# A minibinder against an acidic surface of a Candida glabrata protein

The surface covered by the binder consisted mostly of loops, with a short helix and some strand beside them. It was rich in aspartate and glutamate, with a tyrosine and a few leucines among the charges. It belonged to a protein encoded on chromosome K of Candida glabrata strain CBS138.

Target sequence: MSDTNENNASETPDVKPDLQGQGDAPKSETHINLKVSDGSSEIFFKIKKTTPLRRLMEAFAKRQGKEMDSLRFLYDGLRIQADQTPEDLDMEDNDLIEAHREQIGGAY

Starting binder, 90 residues: SRREAERVVREVRKQTRNPKLINLIFQILVTFFENRRRYRYLARSRLYRRYRGRIEMYRYREYRNRGMLYRIFKRHGLDARRILDKYLNQ

Backbone model:
């Protein structure tokens, strides 16, 4: 039994106040693990299901050194609005959010 | 696909007056019908082998959007058989 727990040693960064979480974290009824990827980096977040995704979007943008309004976030092709929550969108644990550069119409 | 989503939302409005829920359902429906249109267009074209990865991606997104709608309908007590089965299974 204890030998199998060593395969989960990557649980080391499991600090709850930190928005960065691991995709292997145990499921929780109040919290959800989400992966955010821009194609070159992946960051895991653990947030309350009732927390506006603005928090996650801002945290990801900050870590990438980008302005939040320069990015758009997609969940299965759906553009996430900052006031939406994981509960609103009925997200499942370990779901993926894609971050893309915001496309400015007519700005060539 | 917006027109299709509007048709479905008209039926949703008969079952709920919650504007946030209606807007969310509309948003997902637009995405669902767009993903369906894109994968069907590419799958019928002579370019389907070149774009197989994109076809699978759009097909997967459509599948996920559909599941999301059914779960949201169940959670909010909306009639998925009357609305989703009728409009999304074509």
């Amino acid at each position: 039994m204890s030998d199998t727990n060593e395969n989960n040693a990557s649980e080391t960064p499991d600090v709850k106040p930190d928005l960065q979480g691991q995709g292997d974290a145990p499921k929780s009824e109040t919290h959800i693990n989400l992966k955010v990827s821009d194609g070159s980096s992946e960051i895991f977040f653990k947030i309350k299901k009732t927390t506006p995704l603005r928090r996650l979007m801002e945290a990801f943008a900050k870590r990438q050194g980008k302005e939040m309004d320069s990015l758009r976030f997609l969940y299965d092709g759906l553009r996430i609005q900052a006031d939406q929550t994981p509960e609103d969108l009925d997200m499942e644990d370990n779901d993926l959010i894609e971050a893309h550069r915001e496309q400015i119409g007519g700005a060539y | 696909s917006r027109r299709e989503a509007e048709r479905v939302v008209r039926e949703v409005r008969k079952q709920t007056r919650n504007p946030k829920l209606i807007n969310l359902i509309f948003q997902i429906l637009v995405t669902f019908f767009e993903n369906r249109r894109r994968y069907r267009y590419l799958a019928r074209s002579r370019l389907y082998r070149r774009y197989r990865g994109r076809i699978e991606m759009y097909r997967y997104r459509e599948y996920r959007n559909r599941g999301m709608l059914y779960r949201i309908f169940k959670r909010h007590g909306l009639d998925a058989r009357r609305i989703l089965d009728k409009y999304l299974n074509q």

Every structure and binding outcome here was predicted by computer, and none was measured.

The starting binder made contact through two helices. On helix 2, Gln27, Ile28 and Thr31 gathered around target Leu78, while Lys20 paired with target Asp88. On helix 3, Arg61, Arg64, Arg71 and Arg75 met target carboxylates, Asn65 hydrogen-bonded to the backbone of target Asp76, and Met68 made nonpolar contacts. Each mutant was made from the best binder up to that point, called the current lead.

Mutant 1. The substitution p.Met68Lys replaced a methionine that rested against target Tyr75 and Leu89. Swapping it in gave a stronger predicted binder than the starting design. The lysine stayed against Tyr75 and formed a salt bridge with target Asp76, although binder Arg71 lost its bonds to target Glu92 and the Asp90 backbone. Lysine probably suited this acidic neighbourhood because it combines a long, packable stem with a positive tip. This mutant became the current lead.

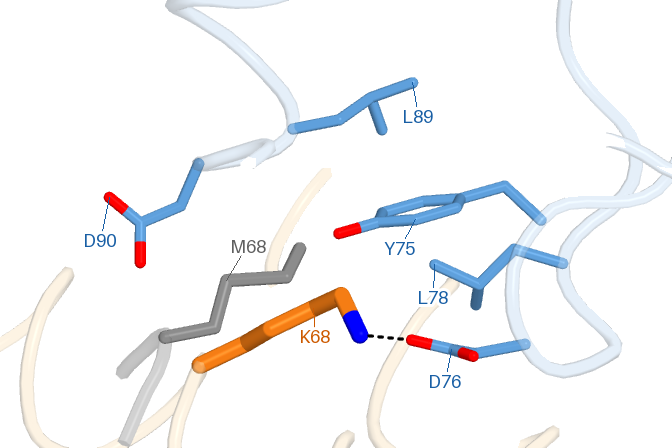
The site of p.Met68Lys, with the old side chain gray, the new one orange, and target Tyr75, Asp76, Leu78, Leu89 and Asp90 blue. Each close-up shows one of several predicted models, with close polar atoms joined by dashes; the text counts only contacts that most of the models share.

Mutant 2. Here p.Arg64Ser came with p.Arg71Tyr. Binder Arg64 had hydrogen-bonded to target Tyr75 and bridged to Asp76, Glu92 and Asp95, while binder Arg71 had paired with target Asp90. With both substitutions, the binder was expected to bind far less tightly than the current lead. No reliable bound arrangement emerged. Removing two positive charges from an acidic interface was a plausible cause, though their shares could not be separated.

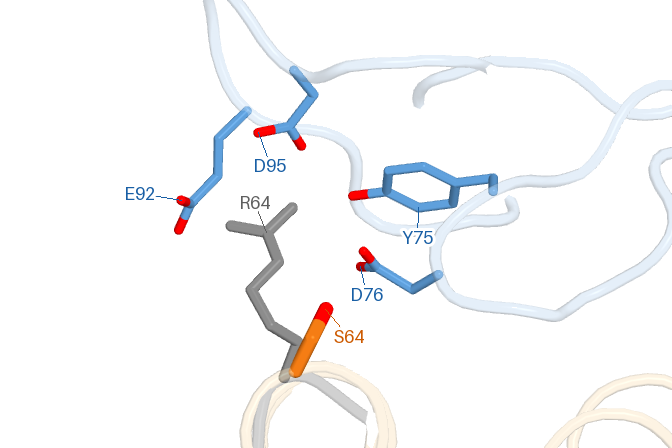
The p.Arg64Ser site, overlaid on the earlier pose, with target Tyr75, Asp76, Glu92 and Asp95.

Mutant 3. The pair p.Thr31Val and p.Arg64Lys altered a threonine lying against target Gly77 and Leu78 and the arginine linking target Tyr75, Asp76, Glu92 and Asp95. Carrying both, the modelled complex appeared less stable than with the current lead. Valine kept the threonine's contacts, but lysine merely leaned on Asp76. This suggested that charge alone could not replace arginine's broad, branched head, although the valine may also have contributed.

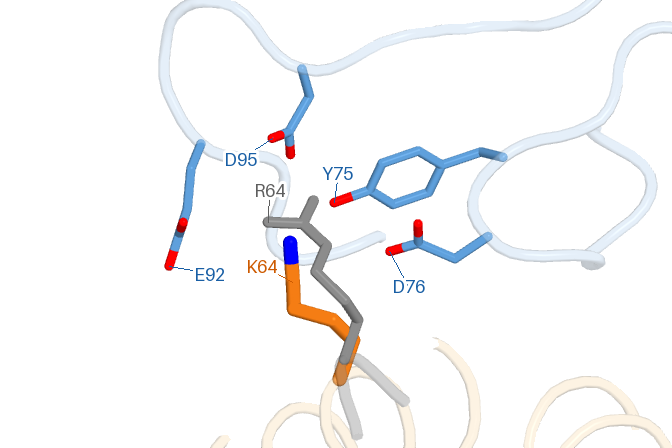
The p.Arg64Lys site with target Tyr75, Asp76, Glu92 and Asp95.

Mutant 4. The substitution p.Arg75Ala shortened a residue that had bridged to target Asp90 and hydrogen-bonded to the backbone of target Glu87. Predicted binding was sharply down against the current lead. Alanine made no lasting contact with the target, so this position probably needed arginine's reach and charge to secure its end of helix 3.

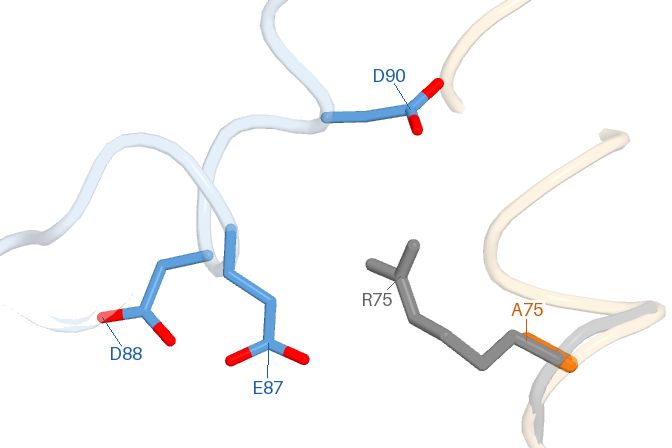
The p.Arg75Ala site with target Glu87, Asp88 and Asp90.

Mutant 5. Made alone, p.Arg71Tyr replaced the arginine that lay against target Asp90 and paired with its charge. Introducing it greatly lowered predicted affinity relative to the current lead. The binder could not be placed with confidence, leaving the tyrosine's contacts unknown. A neutral ring was presumably a poor substitute for a salt bridge.

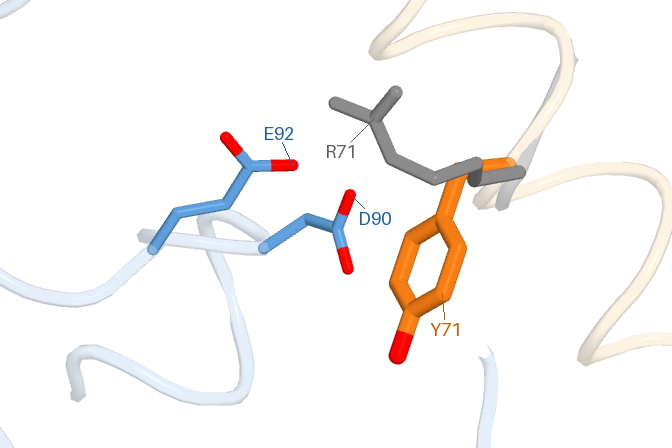
The p.Arg71Tyr site, overlaid on the earlier pose, with target Asp90 and Glu92.

Mutant 6. This mutant combined p.Phe33Tyr, at a position without stable target contact, with p.Lys68Met, which removed the lysine touching target Tyr75 and bridging to Asp76. Swapping in the pair left a weaker predicted binder than the current lead. Binder Tyr33 remained unengaged, Met68 returned to target Tyr75 and Leu89, and binder Arg71 regained its hydrogen bond to the target Asp90 backbone. Since this reversed the first mutant, the lost charge was the likeliest explanation.

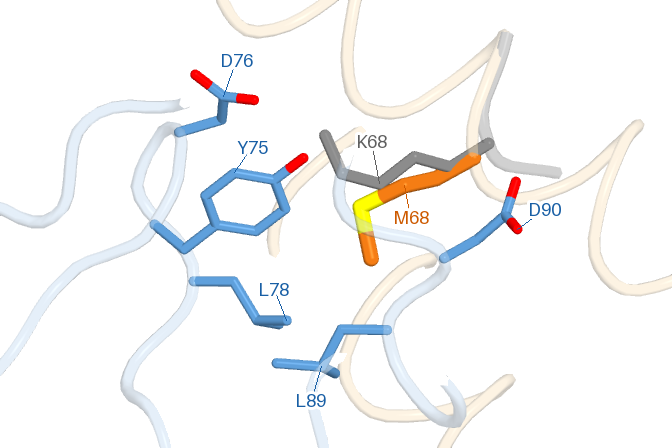
The p.Lys68Met site with target Tyr75, Asp76, Leu78, Leu89 and Asp90.

Mutant 7. The substitutions p.Leu24Ile and p.Arg71Ile changed a leucine that grazed target Gln84, Asp88 and Leu89, and the arginine paired with target Asp90. With both, the binder was expected to bind much less tightly than the current lead. Binder Ile24 settled against Asp88, and binder Ile71 still touched Asp90 but could form no salt bridge. Nonpolar contact apparently did not make up for charge pairing, though a cost at position 24 could not be excluded.

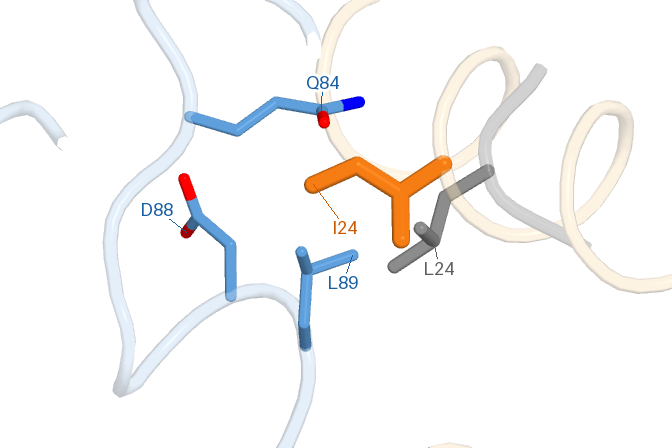
The p.Leu24Ile site with target Gln84, Asp88 and Leu89.

Mutant 8. In p.Arg71Ala, the same partner of target Asp90 was cut back to a methyl group. The computed complex appeared far less stable than with the current lead. Alanine only brushed Asp90. Binder Lys68 gave up its bridge to target Asp76 and hydrogen-bonded to target Tyr75 and the backbones of Leu89 and Asp90. These new bonds did not compensate, which supported a need for the long, charged side chain at position 71.

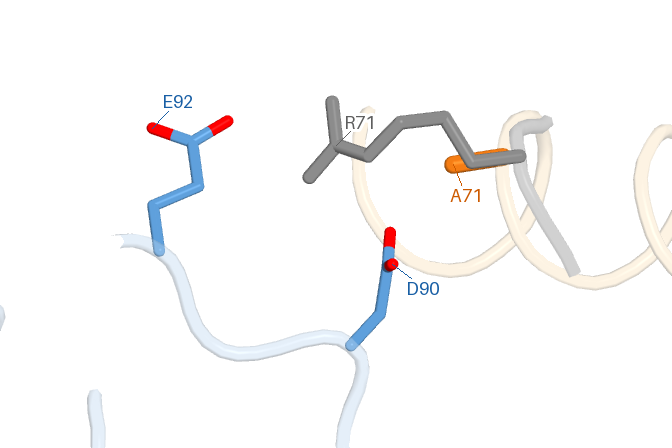
The p.Arg71Ala site with target Asp90 and Glu92.

Mutant 9. The substitution p.Gln27Leu replaced an amide that hydrogen-bonded to target Gln84 and the backbone of target Arg79. Predicted binding was down against the current lead. Leucine made only glancing contact with target Leu78 and Gln84. Other contacts rearranged, with binder Leu24 reaching target Leu89 and binder Arg64 losing its hydrogen bond to target Tyr75. Although similar in size to glutamine, leucine has no side-chain donor or acceptor, which probably explained the loss.

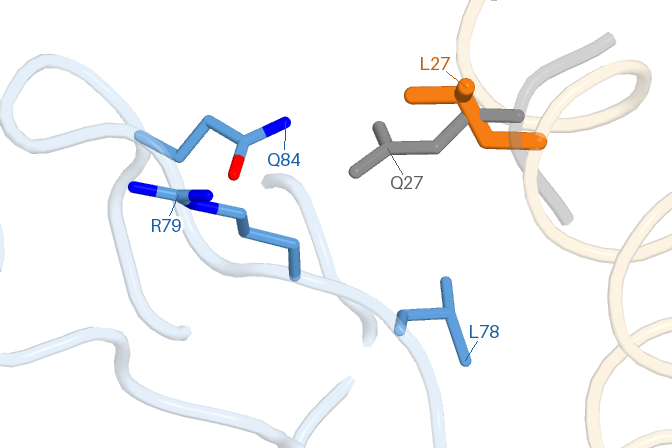
The p.Gln27Leu site with target Leu78, Arg79 and Gln84.

Mutant 10. With p.Leu24Arg, a charged residue replaced the leucine that lightly touched target Gln84, Asp88 and Leu89. Introducing it lowered predicted affinity far below that of the current lead. There was no dependable pose from which to read a cause. Arginine may have been too long or too polar for the space, even with acidic residues nearby.

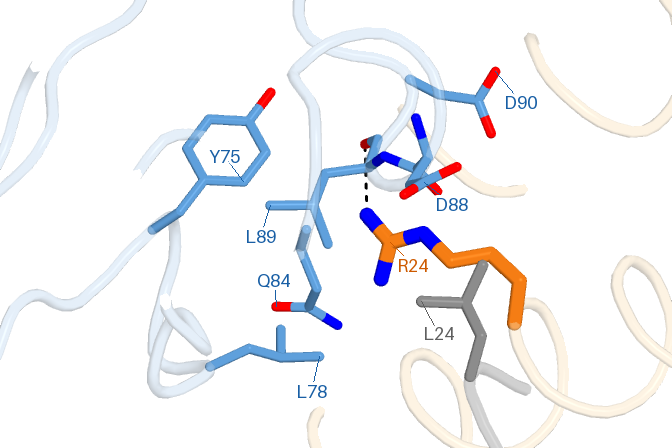
The p.Leu24Arg site with target Tyr75, Leu78, Gln84, Asp88, Leu89 and Asp90.

Mutant 11. The pair p.Ile28Phe and p.Tyr48Arg changed an isoleucine resting on target Leu78 and a tyrosine with no persistent target contact. Swapping them in gave a stronger predicted binder than the current lead. Binder Phe28 spanned target Leu78 and Leu89, while binder Arg48 found no steady partner. Binder Lys68 traded its bridge to target Asp76 for hydrogen bonds to target Tyr75 and the Asp90 backbone. The larger ring plausibly covered the two leucines better, but neither substitution was tested alone. Both were carried forward in the current lead.

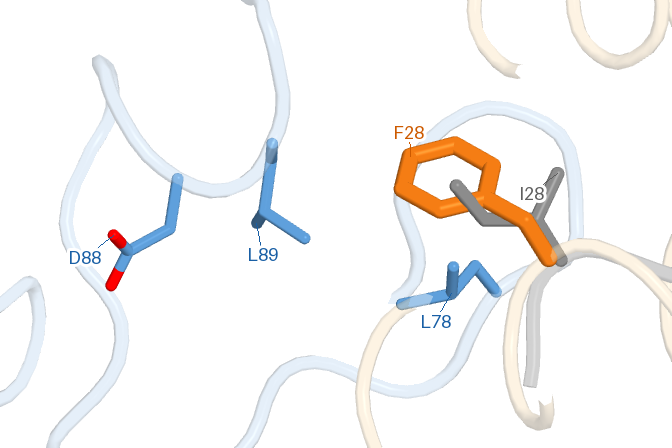
The p.Ile28Phe site with target Leu78, Asp88 and Leu89.

Mutant 12. Here p.Phe28Val replaced the ring across target Leu78 and Leu89, and p.Arg75Tyr replaced an arginine that now engaged both the backbone and the carboxylate of target Glu87. With these, the binder was expected to bind far less tightly than the current lead. Its placement was too uncertain to assign contacts. Reduced hydrophobic coverage, the missing charge or both could have been responsible.

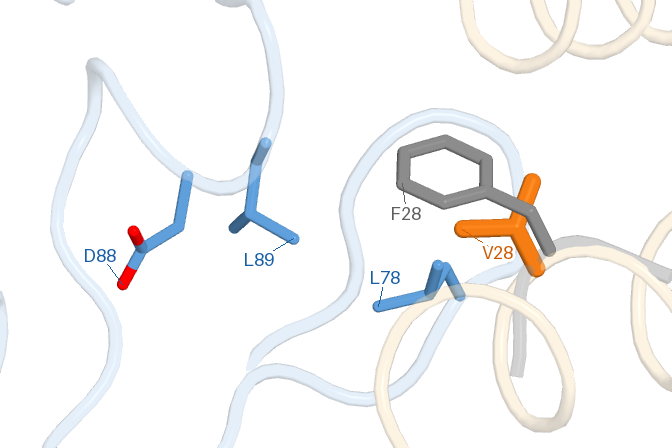
The p.Phe28Val site, overlaid on the earlier pose, with target Leu78, Asp88 and Leu89.

Mutant 13. The substitution p.Arg71Leu removed an arginine that by now bridged to target Asp90 and Glu92. Carrying it, the modelled complex appeared less stable than with the current lead. Leucine held no steady contact, and the binder shifted. Its Phe28 reached target Tyr75 and Asp76, while its Asn23 and Gln27 lost hydrogen bonds to target Gln81 and the Arg79 backbone, respectively. The arginine's salt bridges may therefore have helped hold both helices in register.

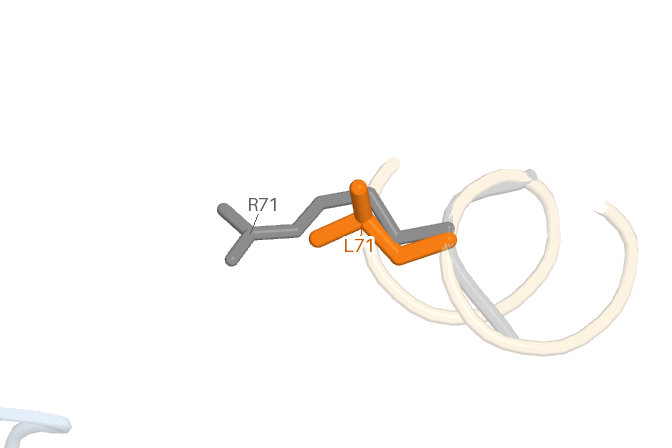
The p.Arg71Leu site, with the old binder overlaid on the new pose and no target residue close enough to draw.

Mutant 14. This mutant joined p.Arg61His with p.Lys68Ile. Binder Arg61 had touched target Asp76 and bridged to Glu98, while binder Lys68 had bonded to target Tyr75 and Asp90. Predicted binding was far down against the current lead. No trustworthy pose was obtained. Both replacements were shorter and largely or wholly uncharged, so lost salt bridges were a reasonable guess, without either being singled out.

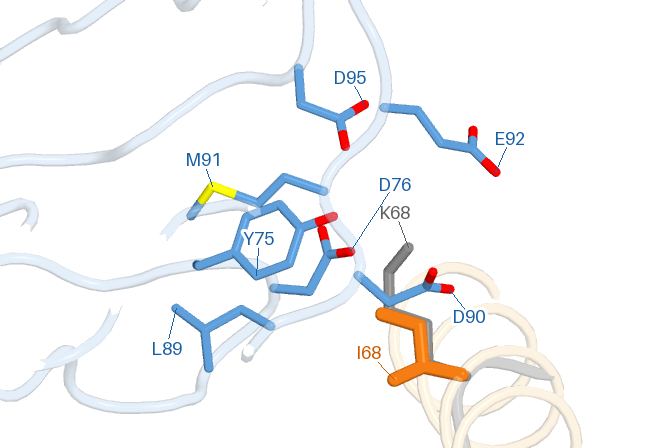
The p.Lys68Ile site, overlaid on the earlier pose, with target residues including Tyr75, Asp76, Asp90 and Glu92.

Mutant 15. The substitutions p.Pro19Glu and p.Lys68Met changed a proline without regular target contact and the lysine that hydrogen-bonded to target Tyr75 and bridged to Asp90. Introducing them greatly lowered computed affinity relative to the current lead. Binder Glu19 found no lasting partner, and Met68 lay against target Tyr75 and Asp76. The pose moved, breaking hydrogen bonds to target Gln81 and the Arg79 backbone. Losing the lysine probably mattered again, though adding negative charge against an acidic target may also have hurt.

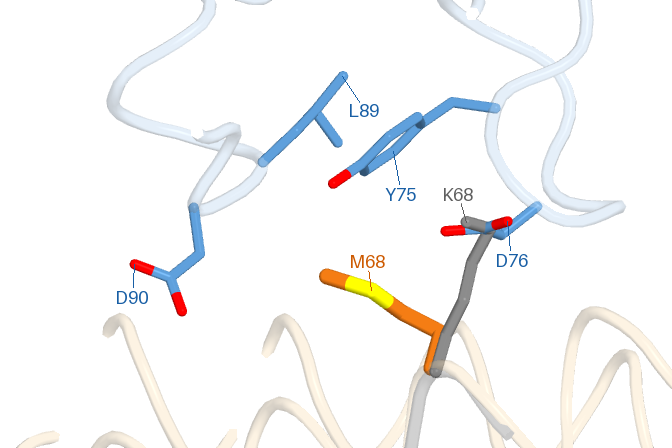
The p.Lys68Met site, with the old binder overlaid on the new pose, and target Tyr75, Asp76, Leu89 and Asp90.

Mutant 16. The pair p.Phe26Arg and p.Gly67Ile altered residues on helices 2 and 3, neither in steady contact with the target. Swapping them in gave a stronger predicted binder than the current lead. Neither new side chain engaged the target, so their own contacts did not explain the result, although binder Lys68 gained a salt bridge to target Glu92. Replacing glycine might have steadied the helix, or the added positive charge might have helped from a distance. Both substitutions entered the current lead.

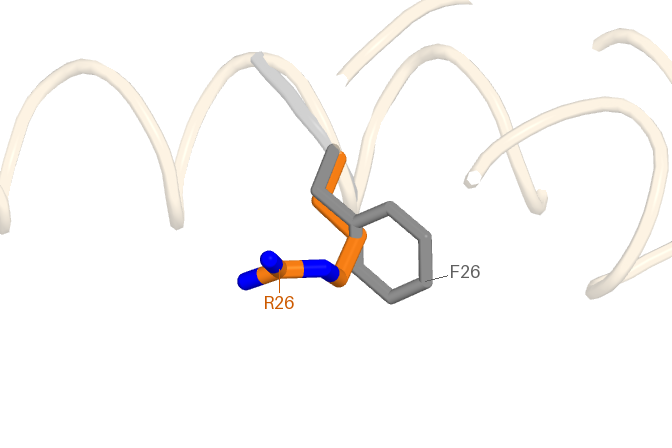
The p.Phe26Arg site, with no target residue close enough to draw.

Mutant 17. Here p.Arg61Trp accompanied p.Arg64Ala. Binder Arg61 had touched target Asp76 and Gly77 and bridged to Glu98, while binder Arg64 had bonded to target Tyr75, Asp76, Glu92 and Asp95. With both substitutions, the binder was expected to bind less tightly than the current lead. Tryptophan spread over target Leu74, Gly77, Glu98 and His100, and alanine touched only Asp76. The binder shifted and lost hydrogen bonds to target Gln81 and the Arg79 backbone. The added packing apparently failed to repay the lost polar bonds.

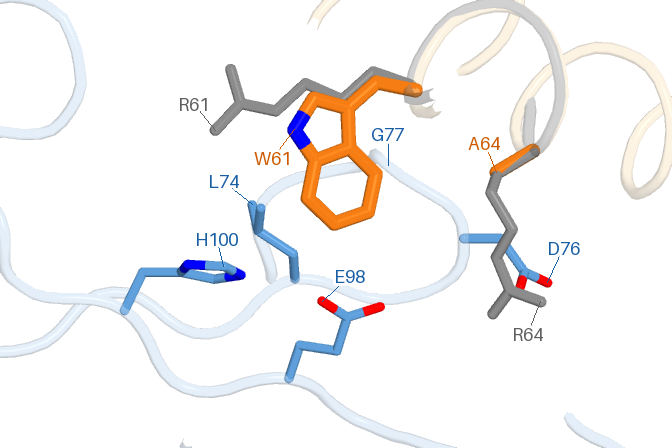
The p.Arg61Trp and p.Arg64Ala sites, with the old binder overlaid on the new pose, and target Leu74, Asp76, Gly77, Glu98 and His100.

The best design overall was mutant 16, which carried p.Phe26Arg, p.Ile28Phe, p.Tyr48Arg, p.Gly67Ile and p.Met68Lys. It was predicted to bind far better than the starting design, and its interface was modelled with confidence.

Final binder: SRREAERVVREVRKQTRNPKLINLIRQFLVTFFENRRRYRYLARSRLRRRYRGRIEMYRYREYRNRIKLYRIFKRHGLDARRILDKYLNQ

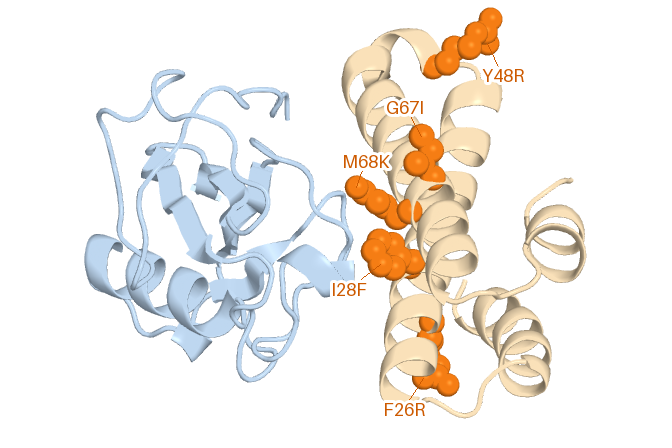
The final complex, with the target pale blue, the binder pale orange and the side chains that differ from the start as orange spheres.

Against this target, the predictions favored a row of long, positive side chains on binder helix 3. Arg61 met target Glu98, Arg64 met target Asp76, Glu92 and Asp95, Lys68 and Arg71 shared target Asp90 and Glu92, and Arg75 held target Asp90 and the Glu87 backbone. Single substitutions supported positions 68, 71 and 75, whereas the evidence for 61 and 64 came only from pairs.

On binder helix 2, the predictions favored a hydrogen-bonding glutamine at 27 and, less certainly, an aromatic ring at 28 over target Leu78 and Leu89. Binder Arg26, Arg48 and Ile67 came with improved designs, but their individual value remained unknown. The changes to avoid, by these predictions, were exchanging the basic row for small, aliphatic or aromatic residues, making position 27 nonpolar, and placing arginine at 24, where leucine was preferred despite the target's negative charge.